# Reading a nanobody interface on the ribonuclease P protein component

The target is the protein component of ribonuclease P from Chloroflexota: MLNRKFRLTRSNDFQRVKQKGTSFAHPIMILIKLPNPDPLLRIGISAGRTVGNAVLRNRAKRRMRASLKGFIPQLQIGWDLVFLARKPITDATYTELIGAEKQLLERAGLFKHENESSSG

The starting nanobody (VHH) is: EVQLVESGGGVVQPGGSLRLSCAASGFLFSKLVMYWYRQAAGIERELIASIDIDGSTKYVDSVKGRFTISRDNSENTMYLQMNSLRAEDTGLYYCTALVILDPFGDTIVVKDYWGQGTLVTVSS

In silico complex, binder last:
Amino acid sequence: MLNRKFRLTRSNDFQRVKQKGTSFAHPIMILIKLPNPDPLLRIGISAGRTVGNAVLRNRAKRRMRASLKGFIPQLQIGWDLVFLARKPITDATYTELIGAEKQLLERAGLFKHENESSSG
Amino acid sequence: EVQLVESGGGVVQPGGSLRLSCAASGFLFSKLVMYWYRQAAGIERELIASIDIDGSTKYVDSVKGRFTISRDNSENTMYLQMNSLRAEDTGLYYCTALVILDPFGDTIVVKDYWGQGTLVTVSS
């Protein structure tokens, strides 16, 4: 059996995060976070029919996946995250994706200590 | 399962240098994001340096200019070159690795692994 801990794309896991998680909205995407009791970080990336046809949805997901990878080394483990694309993402630049993701992750408090240690 | 083994710790005088090594196995080394943490007695563990898969590095202010993190993918080893050592650098140094998996295109899974630590003592 495939390790269930690594499969955020299962519909039950997505539903649990959407129903129980905390949401943070941006014009081009939404971040939802839910605590994960295991020492894991799982990130689901979704684009619904409002984004467009299958080609547009897949393009949006690929771009979000690529832009999110740069943040991952900086993120806390112990969370299930879902990033939902919104229709305006189809016209967003890569820089706008990065900016939106950074703002959402900051508002959600998901960064580790930034590479600047606080006094301590 | 990723296995991390630190080495190179020891006793050194203030102003001296040490090079720590972290040998990694159990995953494709070039895909690991790696970090050094340290823990002084009675203090929480502190992230001090990181190296991403593209080789880009980051440091906390207290070690910038004195410590250098690097990686050698052909040897499956990460290093920490520590120069101008100070008493406050004394502690247990841990190698850690972040495994980033993308098994289904729509999901990214991140798991954290830790070594046992290597002791660095800076004493006069």
């Amino acid at each position: 059996m495939l390790n269930r801990k690594f499969r955020l794309t299962r519909s039950n896991d997505f539903q649990r995060v959407k129903q129980k998680g905390t949401s943070f909205a941006h014009p081009i995407m939404i971040l939802i976070k839910l605590p994960n009791p295991d020492p894991l970080l799982r990130i689901g990336i979704s684009a619904g029919r409002t984004v467009g046809n299958a080609v547009l949805r897949n393009r949006a997901k690929r771009r979000m996946r690529a832009s999110l990878k740069g943040f991952i080394p900086q993120l806390q483990i112990g969370w299930d995250l879902v990033f939902l694309a919104r229709k305006p993402i189809t016209d967003a630049t890569y820089t706008e994706l990065i900016g939106a993701e950074k703002q959402l992750l900051e508002r959600a408090g998901l960064f580790k200590h930034e590479n600047e240690s606080s006094s301590g | 399962e990723v296995q991390l083994v630190e080495s190179g710790g020891g006793v050194v005088q203030p102003g001296g240098s040490l090079r720590l090594s972290c040998a990694a196995s159990g995953f494709l080394f070039s895909k690991l994001v790696m970090y050094w943490y340290r823990q002084a007695a009675g203090i929480e563990r502190e992230l001090i340096a990181s190296i991403d898969i593209d080789g880009s590095t980051k440091y906390v202010d207290s070690v910038k200019g004195r410590f250098t993190i690097s990686r050698d993918n052909s040897e499956n080893t990460m290093y920490l070159q520590m120069n101008s050592l100070r008493a406050e650098d004394t502690g247990l140094y841990y190698c850690t690795a972040l495994v980033i998996l993308d098994p289904f295109g729509d999901t990214i899974v991140v798991k954290d692994y830790w070594g046992q630590g290597t002791l660095v003592t800076v004493s006069s």

The site combines a target strand, Leu40 to Ile45, with a helical face that includes Arg65, Lys69, Ile72 and Pro73. The nanobody's CDR3 runs along the strand, its Asp106, Ile108 and Val110 making backbone hydrogen bonds with target Ile45, Ile43 and Leu41, respectively. CDR1 rests against target Pro73.

All structures and outcomes here come from model predictions, and none from experiment. Numbering is sequential along each chain and follows no antibody scheme. Mutations are always in the nanobody, and each mutant is compared with the template, meaning the best design so far.

## CDR3 and CDR2 across the site

The first mutant combines F104V and V110W in CDR3. Phe104 lies against target Arg7, while the Val110 side chain sits on target Leu41 and Ile72. The calculation disfavors the pair. No reliable pose emerges, so there are no new contacts to read. Tryptophan may be too large for the valine's place, but either mutation could be responsible.

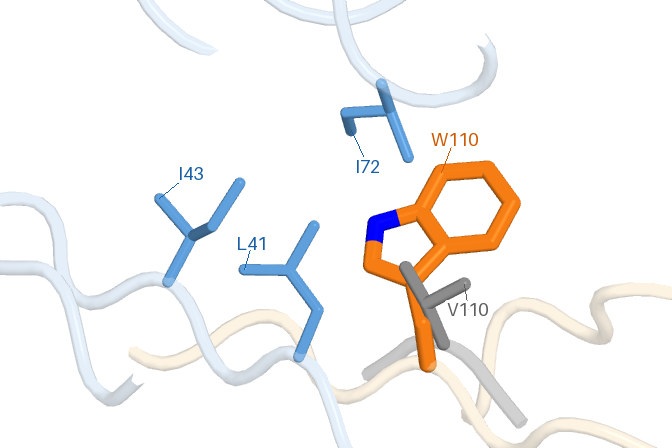
V110W beside target Leu41, Ile43 and Ile72, with the old side chain gray, the new one orange and target residues blue. Each close-up shows one of several predicted models, with close polar atoms joined by dashes; only those that persist from model to model count as bonds in the text.

K58T with F104E changes a CDR2 lysine that grazes target Gln74, along with the phenylalanine on target Arg7. This mutant is expected to be a weaker binder, and the model cannot place it with confidence. An acid near an arginine sounds attractive, but charge matching evidently does not guarantee a gain.

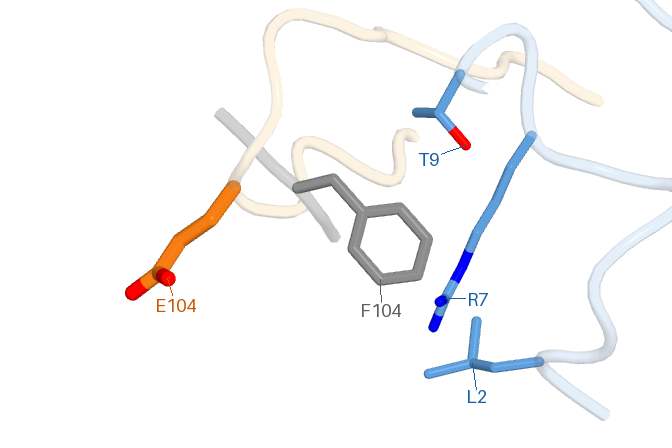
F104E with target Leu2, Arg7 and Thr9.

D52N with F104D neutralizes a CDR2 aspartate at the edge of target Pro73 and swaps the ring on target Arg7 for a shorter acid. The combination is predicted to boost binding and becomes the template. Asn52 still only brushes the proline and Asp104 has no stable partner, though nanobody Ile108 gains contact with target Arg65. The ring therefore looks dispensable. Aspartate might suit an exposed turn, but the contacts do not show which mutation helps.

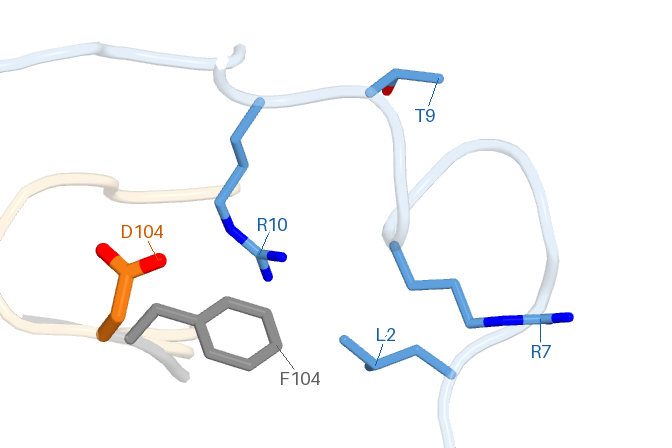
F104D with target Leu2, Arg7, Thr9 and Arg10.

N52V and K58R alter two CDR2 residues that lightly touch target Pro73 and Gln74, respectively. The calculation favors this mutant, and both mutations are carried forward. Val52 now packs against the proline, while Arg58 remains marginal in this model. A small hydrophobic side chain is a plausible match for the nonpolar proline ring, although its effect is not separated from the arginine's.

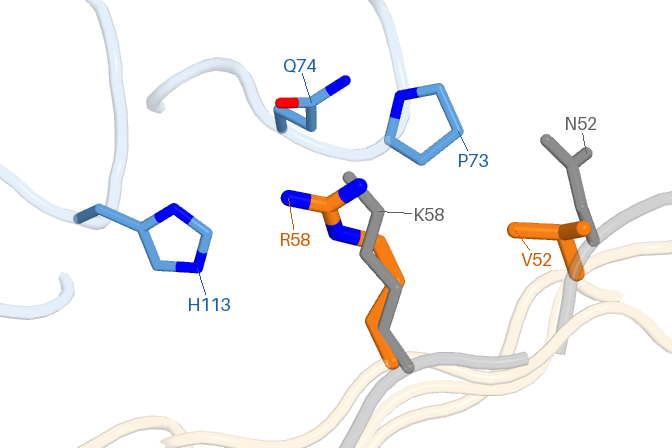
K58R and N52V with target Pro73, Gln74 and His113.

R58Y replaces that arginine near target Gln74, and D106I comes with it. In the template, Asp106 pairs its backbone with target Ile45 and forms salt bridges to target Arg10 and Lys61. Binding is predicted to diminish sharply, with no dependable pose. Trading an acid for a hydrocarbon beside basic residues is a likely cost, and the tyrosine may add to it.

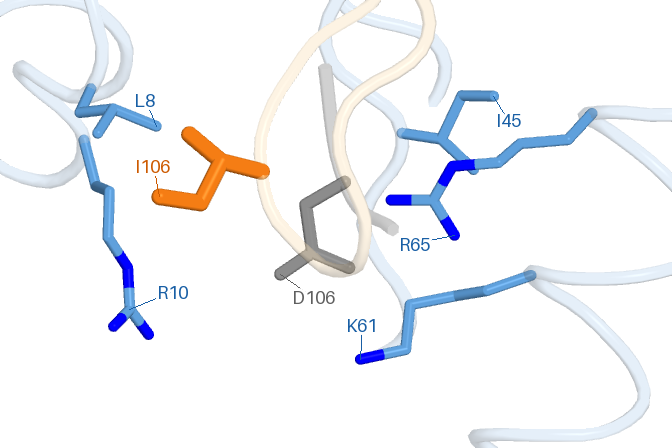
D106I with target Arg10, Ile45, Lys61 and Arg65.

D112E adds one methylene to a CDR3 acid that rests on target Ile77. It is expected to help, so Glu112 joins the template. The glutamate touches the same isoleucine. Its longer chain may pack more comfortably while keeping the charge in water, but no new contact accounts for the gain.

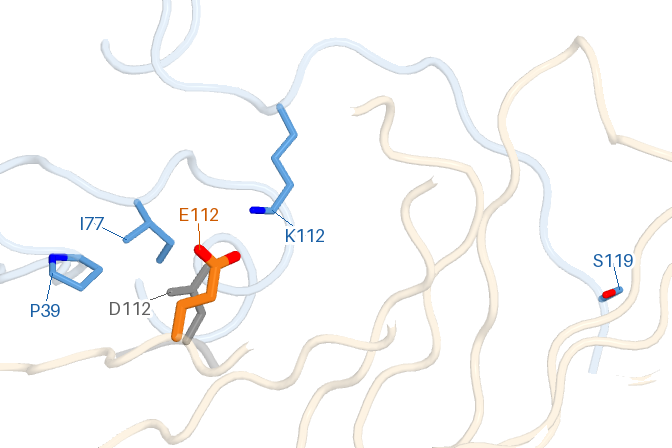
D112E with target Pro39, Ile77, Lys112 and Ser119.

V52L and D104L put leucine in place of both the valine on target Pro73 and the unpartnered aspartate. The result is disfavored by the calculation. Leu52 still meets the proline, and Leu104 only skims target Arg7 and Arg10. The added hydrophobic surface probably finds little to bury itself against.

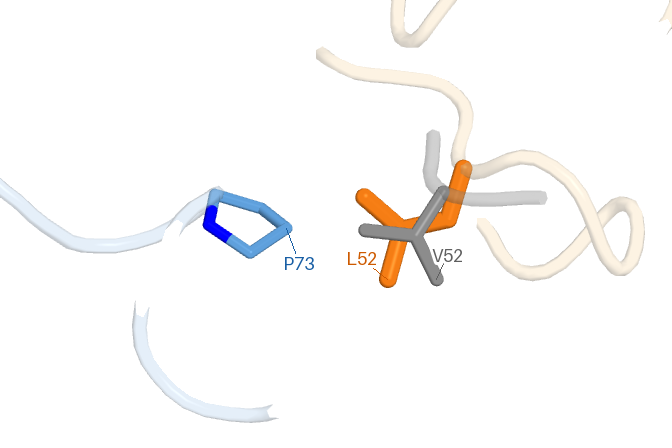
V52L beside target Pro73.

## The paired strand of CDR3

I108W enlarges a residue that bonds to the backbone of target Ile43 and lies against target Arg65, Lys69 and Ile72. This is expected to hurt. Trp108 keeps the backbone bond and reaches target Ile43, Ile45 and Leu68 with its side chain, but leaves Lys69. Meanwhile, nanobody Asp102 loses its salt bridge to that lysine, and nanobody Val110 comes off target Ile72. The ring seems to gain its contacts at its neighbors' expense.

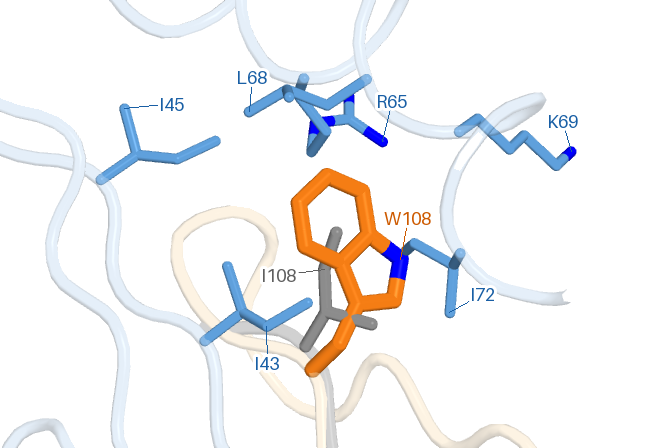
I108W among target Ile43, Ile45, Arg65, Leu68, Lys69 and Ile72.

K111M removes the charge from a side chain lying on target Leu40. Predicted binding is essentially unchanged, and the template keeps lysine. Met111 touches target Phe6 instead, while nanobody Asp106 loses its packing against target Lys61. Exchanging one nonpolar contact for another may be a roughly even trade.

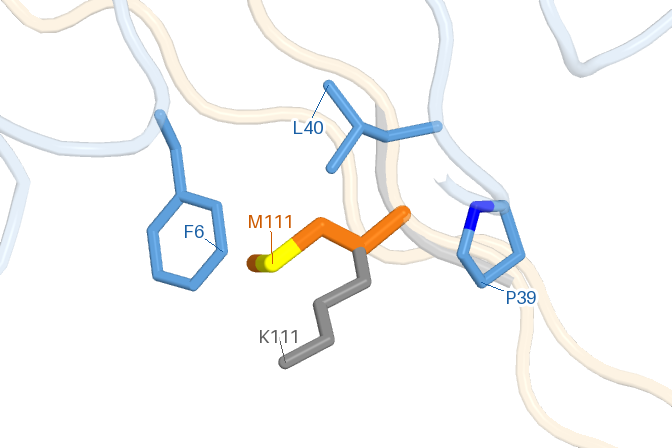
K111M with target Phe6, Pro39 and Leu40.

D106N keeps the shape but removes the charge of the aspartate that pairs with target Ile45 and bridges to target Lys61. The mutant is predicted to be a weaker binder. Asn106 retains the backbone bond, but its link to the lysine is now an ordinary hydrogen bond. Because so little else changes, this is good evidence that the negative charge itself matters in the model.

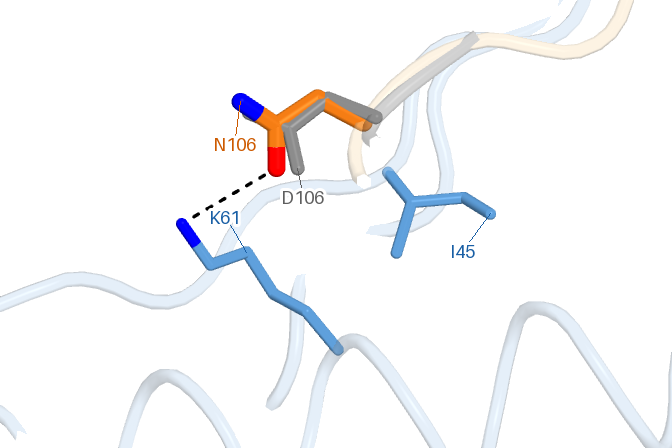
D106N with target Ile45 and Lys61.

V110F puts an aromatic ring where valine bonds to the backbone of target Leu41 and nestles among target Leu41, Ile72 and Ile77. The calculation strongly disfavors it and gives no trustworthy pose. With the backbone held by strand pairing, a large side chain probably has nowhere to go, however hydrophobic its surroundings.

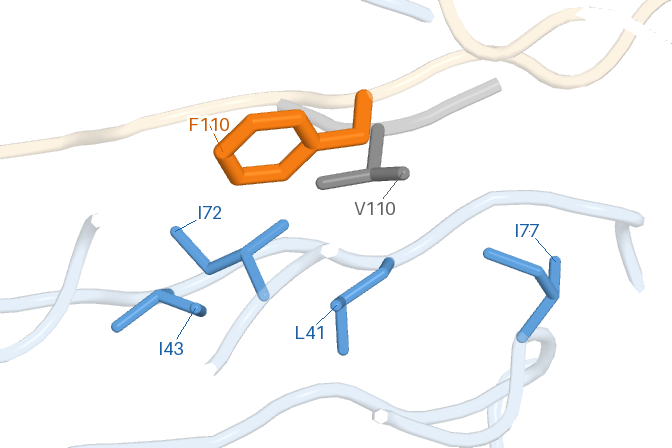
V110F among target Leu41, Ile43, Ile72 and Ile77.

V110L makes a smaller addition in the same hydrophobic cluster, and E112Y accompanies it, replacing the glutamate on target Ile77. Together they are expected to hurt badly, and the binding mode is again uncertain. Leucine is longer than valine and lacks its strand-favoring beta branch, so even this may be a poor fit. The tyrosine could also be to blame.

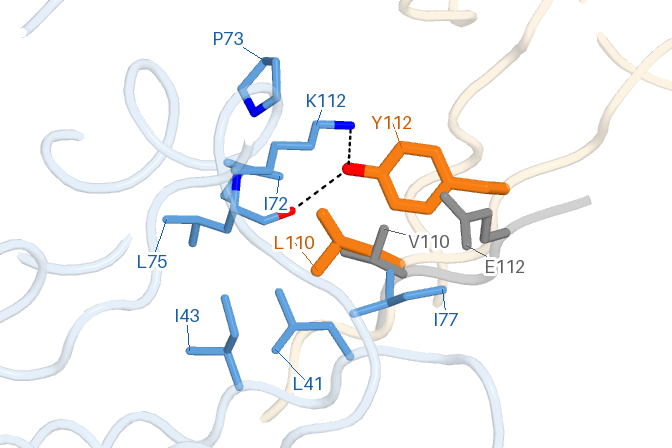
V110L and E112Y with target Leu41, Ile72, Ile77 and Lys112.

## Around target Pro73 and the CDR3 turn

V52M and P103I change the valine on target Pro73 and a CDR3 proline that leans on target Arg7. The pair is predicted to diminish binding. Met52 keeps its contact, but Ile103 only grazes target Phe6. Nanobody Asp102, Ile108 and Val110 also lose their respective contacts with target Lys69, Arg65 and Ile72. Losses spread along CDR3 suggest that its proline helps shape the loop, although the methionine may contribute.

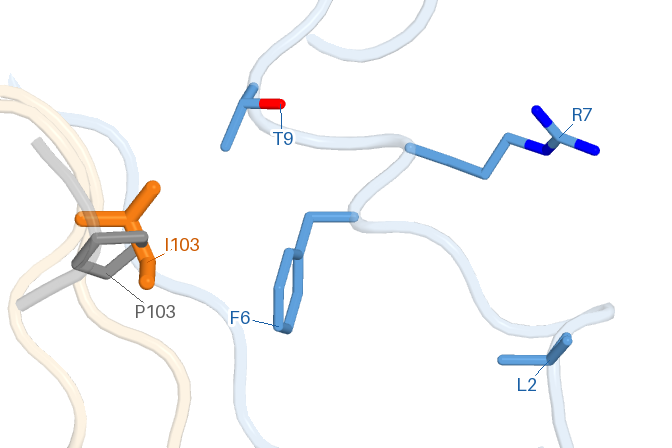
P103I with target Leu2, Phe6, Arg7 and Thr9.

Y35V shortens a CDR1 tyrosine that hydrogen bonds to the backbone of target Pro73 and lies against target Lys112. A weaker binder is expected. Val35 makes no lasting contact, and nanobody Val52 leaves target Pro73 as nanobody Leu98 moves onto it. Valine has neither the reach nor the hydroxyl of tyrosine, which probably explains the loss.

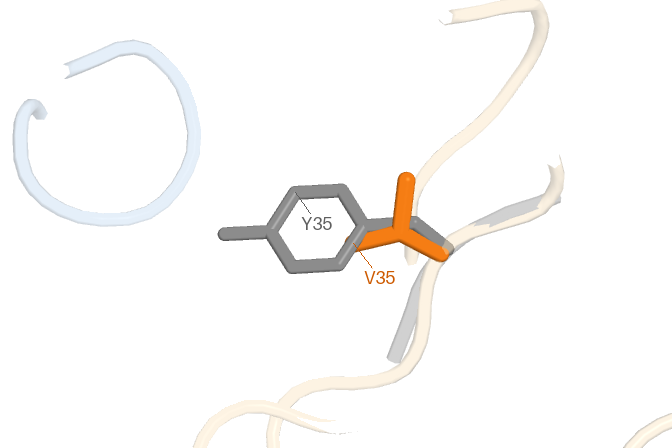
Y35V, with the old nanobody laid onto the new pose and no target residue close enough to draw.

D102E with P103W lengthens the acid that bridges to target Lys69 and replaces the proline on target Arg7. This mutant is disfavored by the calculation. The two positions effectively trade sides: Glu102 forms a salt bridge with target Arg7 and touches target Leu2, while Trp103 lies on target Arg65, Lys69 and Ile72. Nanobody Val60 also picks up target His113. The turn appears to rearrange, at a cost the new contacts may not repay.

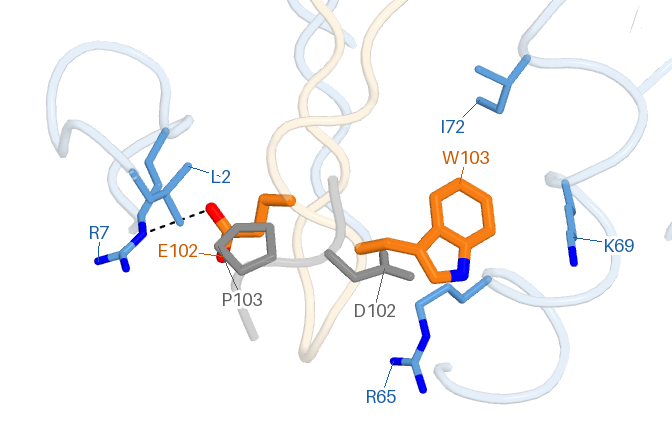
P103W and D102E with target Leu2, Arg7, Arg65, Lys69 and Ile72, the old nanobody laid onto the new pose.

L101F changes a CDR3 leucine with no consistent target contact. The calculation finds little difference, so leucine stays. Phe101 has no regular partner either, as would fit a side chain pointing away from the site. A backbone hydrogen bond appears between nanobody Glu112 and target Pro39 without a clear net benefit.

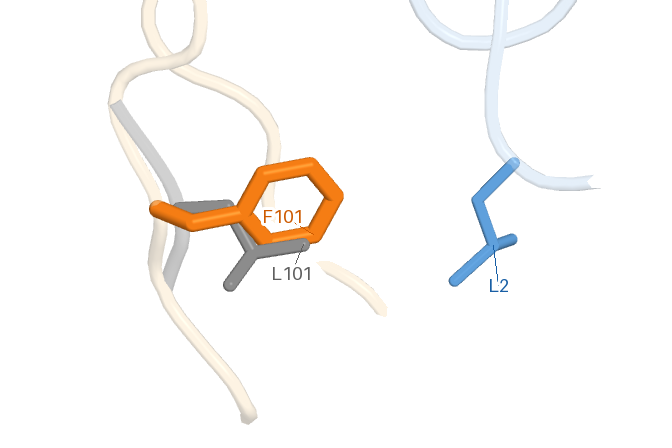
L101F with target Leu2.

R58A and L98M replace an arginine that, in the current template, packs against and hydrogen bonds to target Gln74, and a leucine on target Ile77. The combination is expected to hurt. Ala58 loses touch with the target, and Met98 shifts to target Ile72 and Pro73. Either the missing hydrogen bond or the altered packing could account for this.

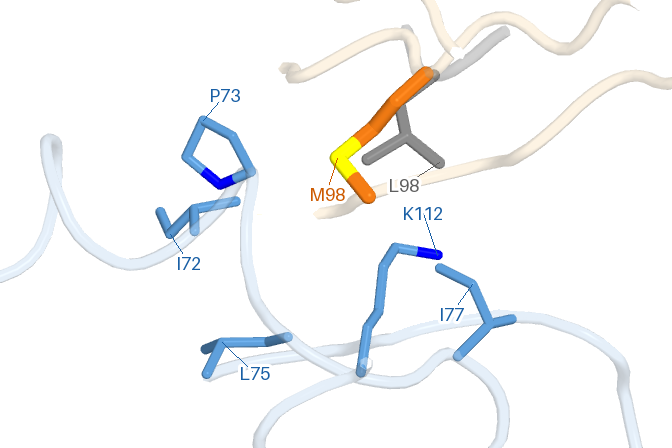
L98M with target Ile72, Pro73, Leu75, Ile77 and Lys112.

V52W and V110W put tryptophan in place of two valines, one on target Pro73 and the other among target Leu41, Ile72 and Ile77. The prediction is for a much weaker binder, with no well-defined pose. Crowding at position 110 would fit every larger residue tried there, though Trp52 may carry its own penalty.

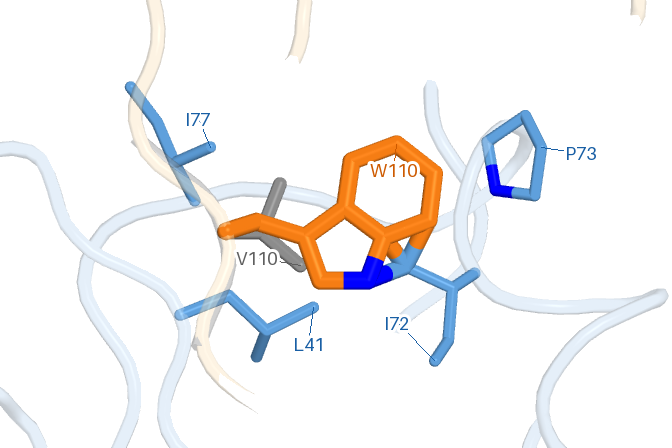
V110W with target Leu41, Ile72, Pro73 and Ile77.

## The whole interface

The best design overall differs from the start by D52V, K58R, F104D and D112E. The calculation strongly favors it over the starting nanobody and models its interface with confidence.

Its sequence is: EVQLVESGGGVVQPGGSLRLSCAASGFLFSKLVMYWYRQAAGIERELIASIVIDGSTRYVDSVKGRFTISRDNSENTMYLQMNSLRAEDTGLYYCTALVILDPDGDTIVVKEYWGQGTLVTVSS

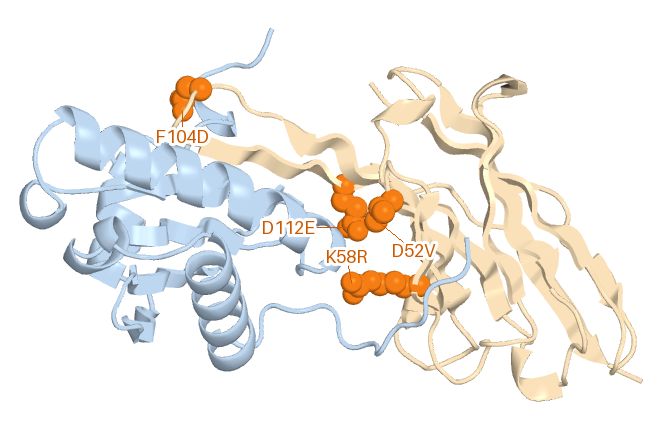
The final complex, with the target pale blue, the nanobody pale orange and side chains that differ from the start as orange spheres.

The predictions favor a binder whose CDR3 pairs with the target strand through positions 106, 108 and 110. Position 106 wants a negative charge beside target Lys61. Positions 108 and 110 are best served, among the residues tried, by compact, beta-branched isoleucine and valine against target Ile72. At 112, glutamate is preferred to aspartate next to target Ile77, and at 35, tyrosine supplies the reach and hydroxyl to bond with the backbone of target Pro73.

Other preferences rest on paired mutations and are less certain. They include a small hydrophobic residue at 52 on target Pro73, arginine at 58 toward target Gln74, and leucine at 98 on target Ile77. The favored CDR3 turn has Asp102 facing target Lys69, followed by Pro103 and Asp104. Positions 101 and 111 each tolerate the one substitution tried.

The models argue against extra bulk at 108 and especially 110, removing the charge at 106, shortening the tyrosine at 35, and probably replacing the proline at 103. On this target, they favor side chains that preserve the strand pairing and its neighboring contacts over larger ones that simply touch more surface.